# Shaping a nanobody against a bacterial phosphoribosyltransferase domain-containing protein

Target sequence: MGREPELPARFADRWEAGRLLAERVARLDLRAPVVLGLPRGGIPIARAIADRLAVPAEAFVARKIGVPGFPEFGIAAIAEGLDEVVLSPQAGALGFDAGQLAPLAVAERQELERRVAVYRGDRALPDMRGREVVIADDGLATGVTARAALRAVRRRAPSRLVFAAPACAPDSVADLIAGGVADDVVYLLAPDGFEAVGEWYDDFRQLSDADVVRLLSG

Starting nanobody (VHH): EVQVVESGGGLVQPGGSLRLSCAASGFTSSSNHRIYAWYRQAPGNQHERVAIIFGEDFTDYPDSVKGRFTISRDNAKNTGYLQMNSLKSEDTAVYYCARIPLNPRKNRFVFYWGQGTQVTVSS

In silico complex, binder last:
Amino acid sequence: MGREPELPARFADRWEAGRLLAERVARLDLRAPVVLGLPRGGIPIARAIADRLAVPAEAFVARKIGVPGFPEFGIAAIAEGLDEVVLSPQAGALGFDAGQLAPLAVAERQELERRVAVYRGDRALPDMRGREVVIADDGLATGVTARAALRAVRRRAPSRLVFAAPACAPDSVADLIAGGVADDVVYLLAPDGFEAVGEWYDDFRQLSDADVVRLLSG
Amino acid sequence: EVQVVESGGGLVQPGGSLRLSCAASGFTSSSNHRIYAWYRQAPGNQHERVAIIFGEDFTDYPDSVKGRFTISRDNAKNTGYLQMNSLKSEDTAVYYCARIPLNPRKNRFVFYWGQGTQVTVSS
């Protein structure tokens, strides 16, 4: 996957990346899709896609469980609507199974519930049965949070499930497609030298809960 | 060049103790790359991870050894340890240390294995 003639080498921020990605998502000709963003970083991406498609954006909370002392290294993830812990392939190589990681998930489950309440309050998620659904994030590194979210949404019986992110590790794109976890993966950059999501953005400052709520309000 | 060398194996009676050492050298990684794991393989069995230590002393053990085995490390000496207490005949195996340098910018592990050290628990 080479650099597109119109694509920058790096994105200025998540809004620019989301705007460019939204044009590629639009080429799928989805019919009134449900657009979900993985908080916090995926919310500006989801907002940009939702604006382009003239539909609402909603948060769908998934949380990475990182290696203690190395939080960027996701070994597992959890998502709303899915009780089990989803393992990265590297968790298996280290000798973990879902039961062994459950204690590490306790604090993350509490934070997941807090975020659902803050971002969505008492509102229910949109009905996804038979709908086309787009899950958006600001990047795809190991893919374990994306995998957890995709598995959770698949249980809601969408007719088509798309994952979209501006910058992706090529191996992780392949893993999502090969496992049938997503029906489509839409991205802008998939460089062989991918190391971390943030290196593809000039401005990658953390978003606050208030930022997320504002973006979801339109 | 990278070397991982186990020592401390041997013959011990049931109920006895052994302490295995895992000397690691040649690693150029930052201080955050000090993951040690111990695996064992008995004849006819697959490798089983029996201990891992990483981060700020997070450790994990399977039920078969929990409470009896303790992993530790001495970062100044670049050495990992496995204290094995209350040994049983079913603990008889070749024990392998893995030193796993972790690149904090990548989510990929590279395992560097030792040659193994035999532990035999026999009356």

The site on this bacterial protein is built mostly from loops and helices. Target Val67, Pro68, Phe70, Phe73, Leu94 and Phe96 offer a hydrophobic surface, accompanied by polar Gln90, Gln100 and Glu195. The nanobody meets it mainly through its CDR2 and CDR3 loops. Numbering runs sequentially along each chain and follows no antibody scheme.

All structures and changes in binding here are computed, and none has been confirmed by experiment. Each round makes swaps in the parent, the best design so far.

## 1. Asp60→Tyr

Binder Asp60, in CDR2, lies against target Phe96 and hydrogen-bonds to target Gln100. With tyrosine in its place, predicted binding improves, and the variant becomes the parent.

Tyr60 keeps the hydrogen bond and rests against both target residues. The ring's broader surface probably outweighs the contacts that the framework loses with target Ala93 and Gly95.

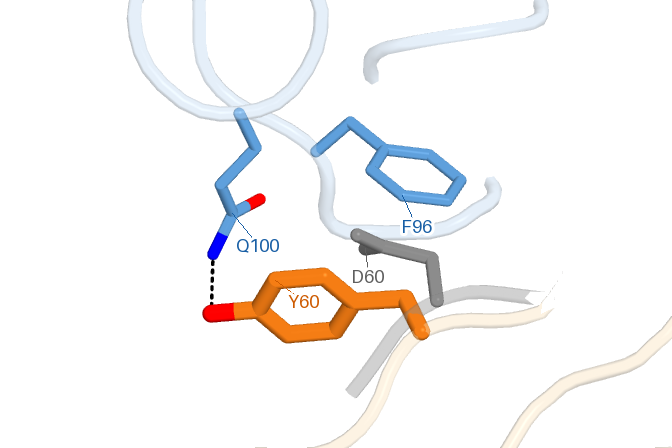
Asp60→Tyr beside target Phe96 and Gln100, with the old side chain gray, the new one orange and target residues blue. Here and below, any dashes link polar atoms that lie close in one sampled model; the text counts only contacts that most of the models share.

## 2. Phe109→Trp

Binder Phe109, in CDR3, nestles against target Phe73, Gln90 and Leu94. Modelled engagement by the tryptophan variant wanes sharply, so the parent stays.

No reliable bound arrangement emerges. The double ring may be too large for the space.

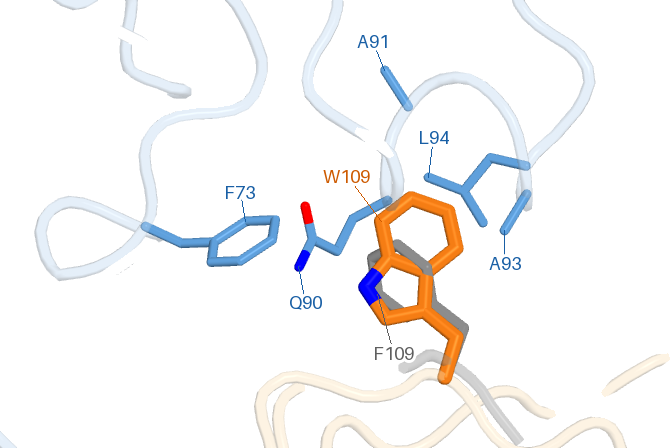
Phe109→Trp laid onto the parent's pose, near target Phe73, Gln90 and Leu94.

## 3. Tyr60→Glu/Asn107→Asp

Binder Tyr60 touches target Phe96 and Gln100, while the backbone of CDR3 Asn107 hydrogen-bonds to target Gln90. Judged against the parent, the pair confers greatly diminished predicted binding and is dropped.

The variant cannot be placed with confidence. Losing the ring or adding negative charges could be responsible, but the two swaps cannot be separated.

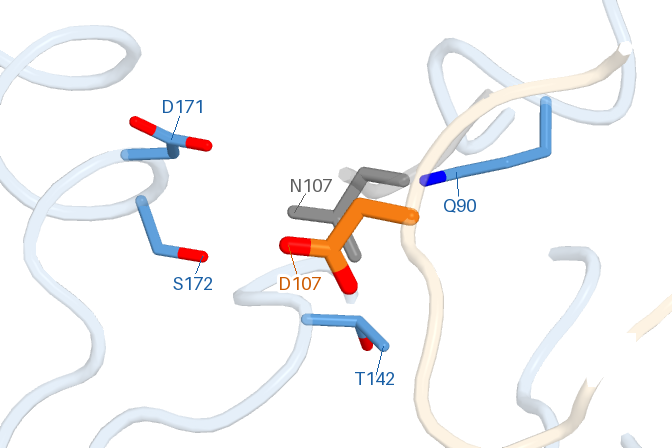
Asn107→Asp laid onto the parent's pose, near target Gln90, Thr142, Asp171 and Ser172.

## 4. Arg105→Ser/Phe109→Tyr

In CDR3, Arg105 only grazes target Asp171, Gly193 and Phe194, and Phe109 meets target Phe73, Gln90 and Leu94. The computed consequence of these swaps is much worse binding, and the parent stands.

Again the bound position is uncertain. Tyrosine, like tryptophan, enlarges residue 109, which suggests crowding, though removing the arginine may also matter.

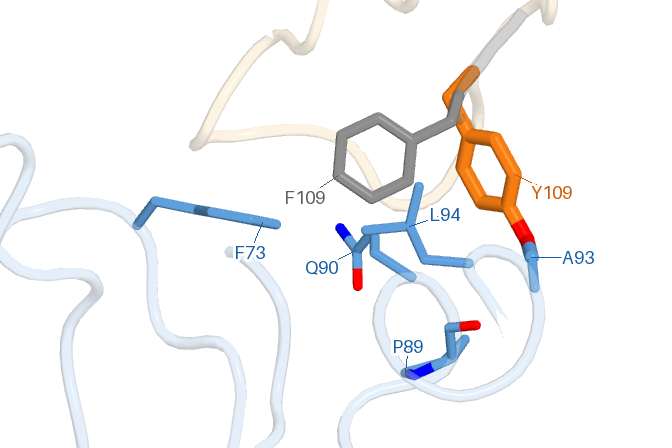
Phe109→Tyr among target Phe73, Gln90, Ala93 and Leu94.

## 5. Lys106→Arg/Phe109→Val

CDR3 Lys106 brushes target Asp171, and binder Phe109 still sits against target Phe73, Gln90 and Leu94. Predicted engagement by the double variant intensifies, and both swaps carry forward.

Val109 fits against target Gln90 and Ala93, and the backbone bond to Gln90 passes from binder Asn107 to Arg106. Binder Leu102 also reaches target Gln90, and binder Pro104 gains target Phe70 and Glu72. A smaller residue at 109 may let the loop settle, although this round isolates neither swap.

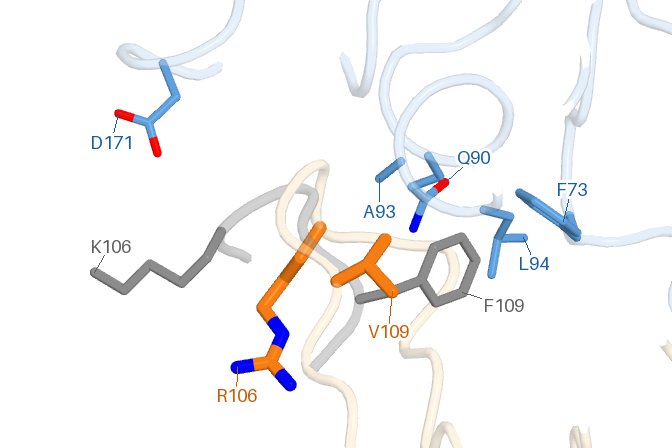
Lys106→Arg/Phe109→Val with target Phe73, Gln90, Ala93, Leu94 and Asp171.

## 6. Tyr60→Leu

Binder Tyr60 leans on target Phe96 and Gln100, hydrogen-bonding to the latter. Relative to the parent, leucine confers diminished modelled binding and is not kept.

Leu60 touches both residues but makes no hydrogen bond, and binder Phe54 loses target Phe73. Hydrophobicity alone seems insufficient here: tyrosine's flat ring, its hydroxyl or both probably contribute.

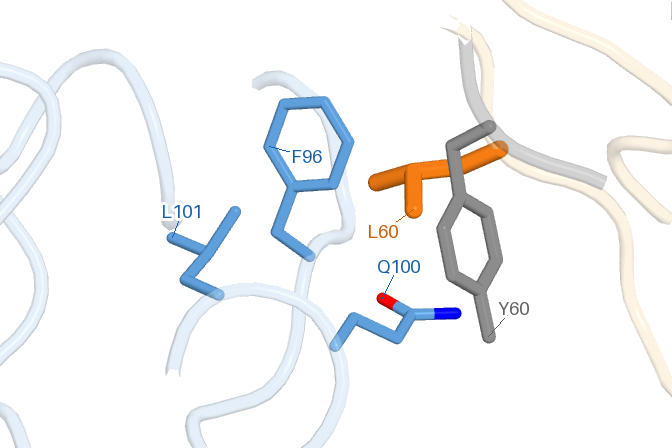
Tyr60→Leu beside target Phe96, Gln100 and Leu101.

## 7. Ile52→Trp/Pro104→Leu

CDR2 Ile52 contacts target Leu94 and Phe96, and CDR3 Pro104 contacts target Phe70, Glu72 and Phe73. When both change, predicted binding worsens greatly, so the parent remains.

Trp52 adds target Gly95, but the nanobody shifts. Its new Leu104 misses target Phe73, and its Phe54 loses target Phe73 and Ile75. Extra bulk at either position plausibly displaces neighbors that already fit.

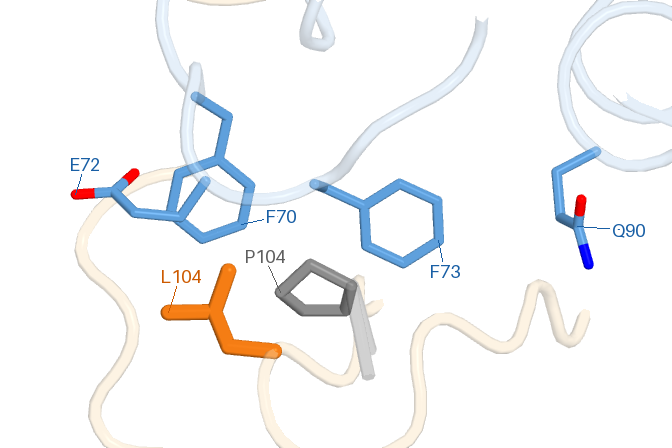
Pro104→Leu near target Phe70, Glu72, Phe73 and Gln90.

## 8. Arg108→Lys

CDR3 Arg108 has no lasting contact with the target in the parent. Computed engagement by the lysine variant persists about unchanged, and the parent is retained.

Lysine finds no steady partner either, which probably explains the tolerance. Binder Asn107 loses a hydrogen bond to target Ser172 at no evident cost.

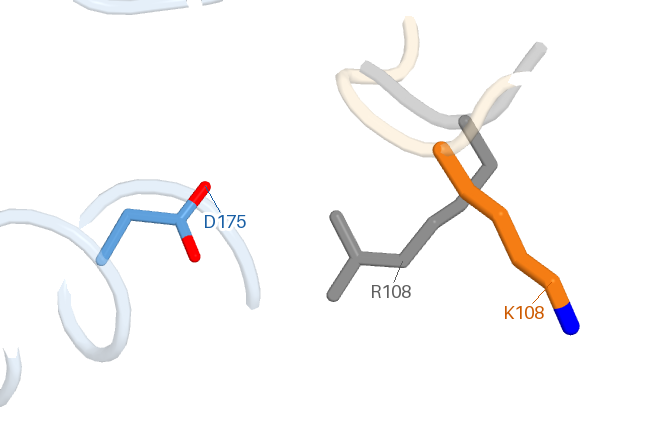
Arg108→Lys with target Asp175.

## 9. Glu56→Ser/Phe58→Trp

In CDR2, Glu56 touches target Gly69 and shares a backbone-to-backbone hydrogen bond with target Pro68. Nearby, binder Phe58 covers target Val67, Phe96 and Leu104. Judged against the parent, the pair confers improved predicted binding, and both swaps are adopted.

Ser56 hydrogen-bonds to the Pro68 backbone and stays against Gly69, while Trp58 adds Pro68 to the old ring's contacts. Binder Tyr39 and Phe54 gain contact with target Leu94, although binder Tyr60 loses its hydrogen bond and Leu102 leaves target Phe70. A closer fit around Pro68 may explain the gain, with either swap or both contributing.

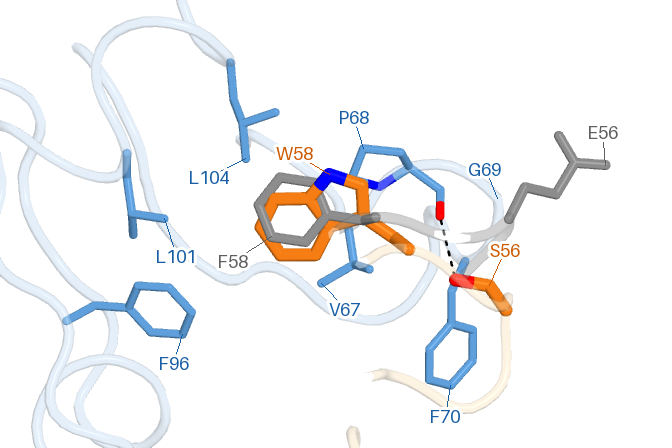
Glu56→Ser/Phe58→Trp with target Val67, Pro68, Gly69, Phe96 and Leu104.

## 10. Arg106→Lys

Binder Arg106 bonds through its backbone to target Gln90. Its side chain now also hydrogen-bonds to the backbone of target Phe194 and forms a salt bridge with target Glu195. On the return to lysine, predicted binding roughly holds, and the parent keeps arginine.

Only the Gln90 bond survives, so the side-chain contacts appear to add little. This hints that Val109 drives the gain in round 5.

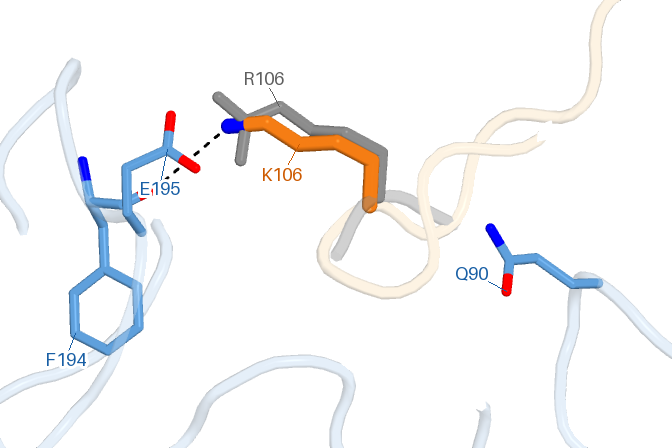
Arg106→Lys near target Gln90, Phe194 and Glu195.

## 11. Trp58→Tyr/Tyr60→Asn

Binder Trp58 spans target Val67, Pro68, Phe96 and Leu104, and binder Tyr60 adjoins target Phe96 and Gln100. Modelled engagement by this variant falls steeply, and it is set aside.

Tyr58 retains only Pro68 and Phe96, Asn60 hardly reaches Gln100, and the nanobody moves. Shrinking both side chains likely leaves too little cover for this hydrophobic patch.

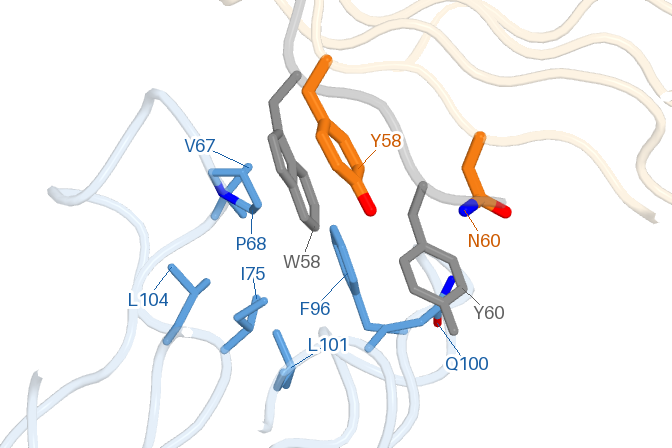
Trp58→Tyr/Tyr60→Asn with target Val67, Pro68, Phe96, Gln100 and Leu104.

## 12. Phe54→Trp/Ser56→Gly

CDR2 Phe54 sits among target Val67, Phe73, Leu94 and Phe96, while binder Ser56 holds target Pro68 and Gly69. Compared with the parent, the pair confers far weaker predicted binding and is discarded.

The pose changes, Trp54 lacks the Phe73 and Leu94 contacts, and Gly56 merely skims Gly69. An oversized ring, the lost serine hydrogen bond or both may be the cause.

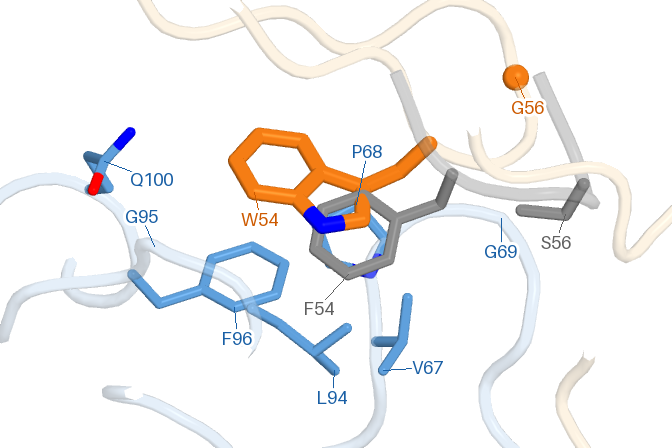
Phe54→Trp/Ser56→Gly with target Val67, Pro68, Gly69, Leu94 and Phe96.

## 13. Phe54→Asn/Asn103→Asp

Binder Phe54 occupies that same hydrophobic cluster, whereas CDR3 Asn103 scarcely meets target Gln90. With these swaps, computed binding worsens greatly, leaving the parent in place.

There is no dependable complex to inspect. A small polar residue probably suits the cluster poorly, though the new charge at 103 could contribute.

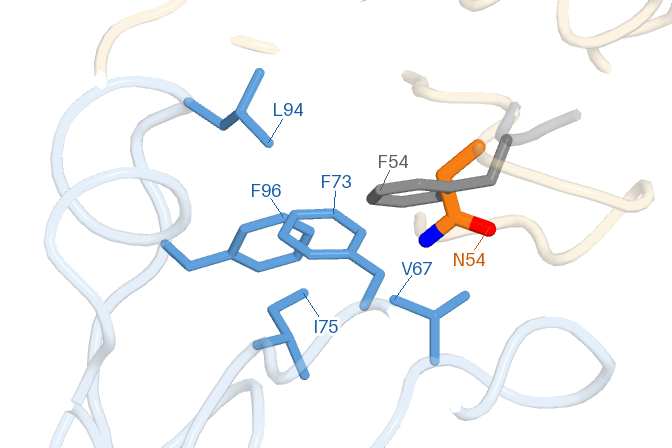
Phe54→Asn laid onto the parent's pose, among target Val67, Phe73, Leu94 and Phe96.

## 14. Pro104→Val/Arg108→Lys

Binder Pro104 rests on target Phe70 and Phe73, and binder Arg108 has no stable partner. Predicted engagement by the variant stays about level, so the parent continues.

Val104 touches the same rings, and Lys108 remains unengaged. A compact nonpolar side chain seems sufficient at 104.

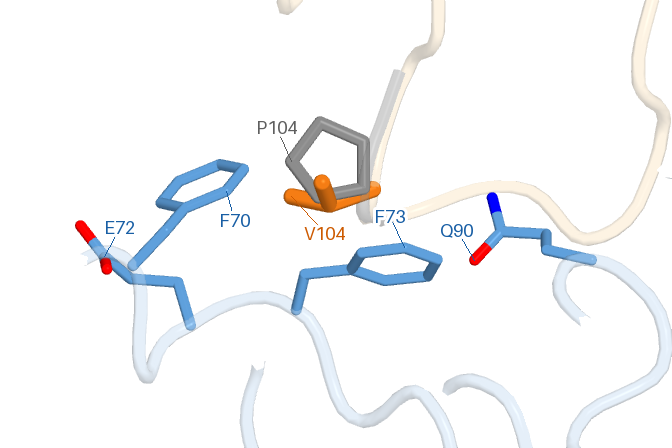
Pro104→Val near target Phe70, Glu72, Phe73 and Gln90.

## 15. Phe54→Tyr/Arg108→Lys

Binder Phe54 contacts target Val67, Phe73, Leu94 and Phe96, while binder Arg108 makes no consistent contact. Against the parent, the pair confers greatly diminished modelled binding and is rejected.

Tyr54 hydrogen-bonds to the Leu94 backbone and keeps Phe96, but loses Val67 and Phe73 as the nanobody shifts. Lys108 only grazes target Gln90 and Asp171. Because that lysine is tolerated in rounds 8 and 14, tyrosine is the likely cause, perhaps because its hydroxyl needs room and a polar partner.

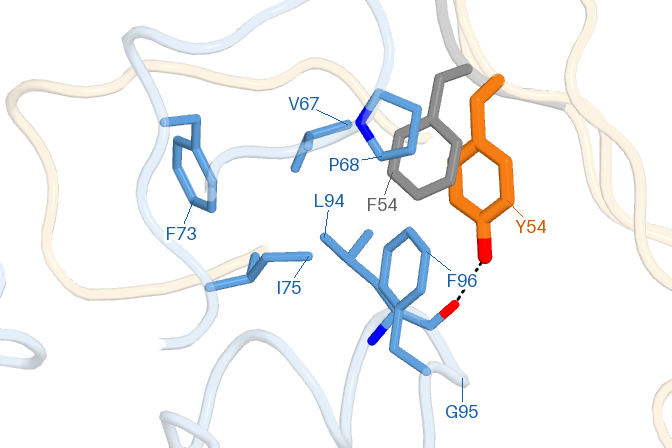
Phe54→Tyr among target Val67, Phe73, Leu94 and Phe96.

## 16. Ser56→Pro/Arg106→Gly

Binder Ser56 bonds to target Pro68 and touches Gly69, while binder Arg106 engages target Gln90, Phe194 and Glu195. Predicted engagement by this variant wanes, and neither swap is kept.

Pro56 retains only the Gly69 contact and Gly106 only the backbone bond to Gln90, while binder Ile52 loses target Leu94. Proline's inability to donate a hydrogen bond may matter, as may glycine's flexibility.

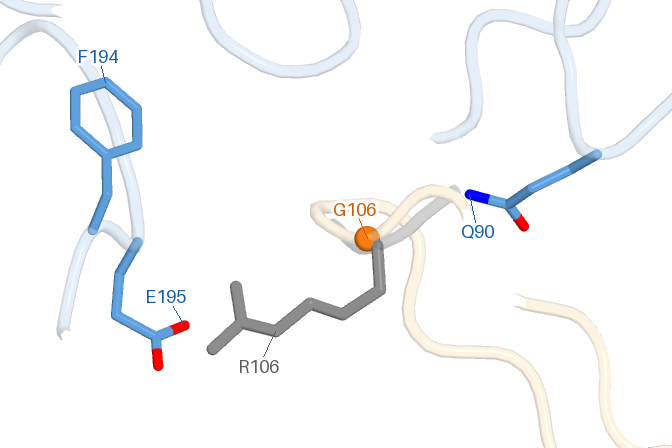
Arg106→Gly near target Gln90, Phe194 and Glu195.

## What the target wants

The best design comes from round 9 and carries Glu56→Ser/Phe58→Trp/Asp60→Tyr/Lys106→Arg/Phe109→Val. It is predicted to bind far better than the starting nanobody, and its interface is modelled with confidence.

Final sequence: EVQVVESGGGLVQPGGSLRLSCAASGFTSSSNHRIYAWYRQAPGNQHERVAIIFGSDWTYYPDSVKGRFTISRDNAKNTGYLQMNSLKSEDTAVYYCARIPLNPRRNRVVFYWGQGTQVTVSS

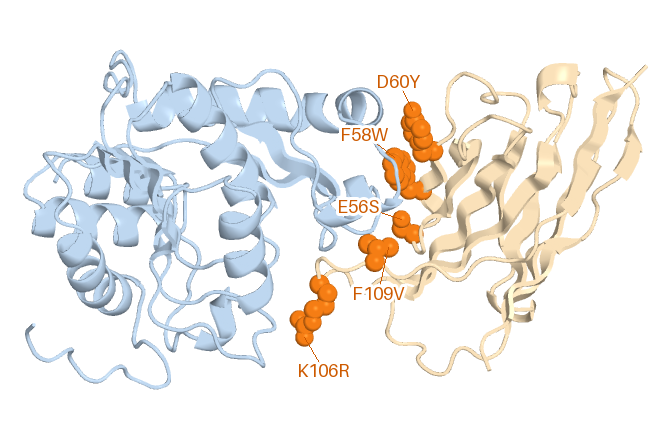
The final complex, with the target pale blue, the binder pale orange and side chains that differ from the start as orange spheres.

The predictions favor an aromatic CDR2 surface around target Phe96. On the binder, this means phenylalanine at 54, tyrosine at 60, and tryptophan at 58 paired with a serine at 56 that bonds to the target backbone, with Ile52 alongside.

In CDR3 they favor compact nonpolar side chains: valine at 109 against target Gln90 and Ala93, and proline or valine at 104 against target Phe70 and Phe73. Binder positions 106 and 108 accept either arginine or lysine.

They disfavor larger rings at binder 109, added polarity at 54 and loss of the ring at 60. Paired swaps also suggest avoiding extra bulk at 52, 54 and 104, glycine or proline at 56, and new acidic residues, though they leave each swap's share uncertain.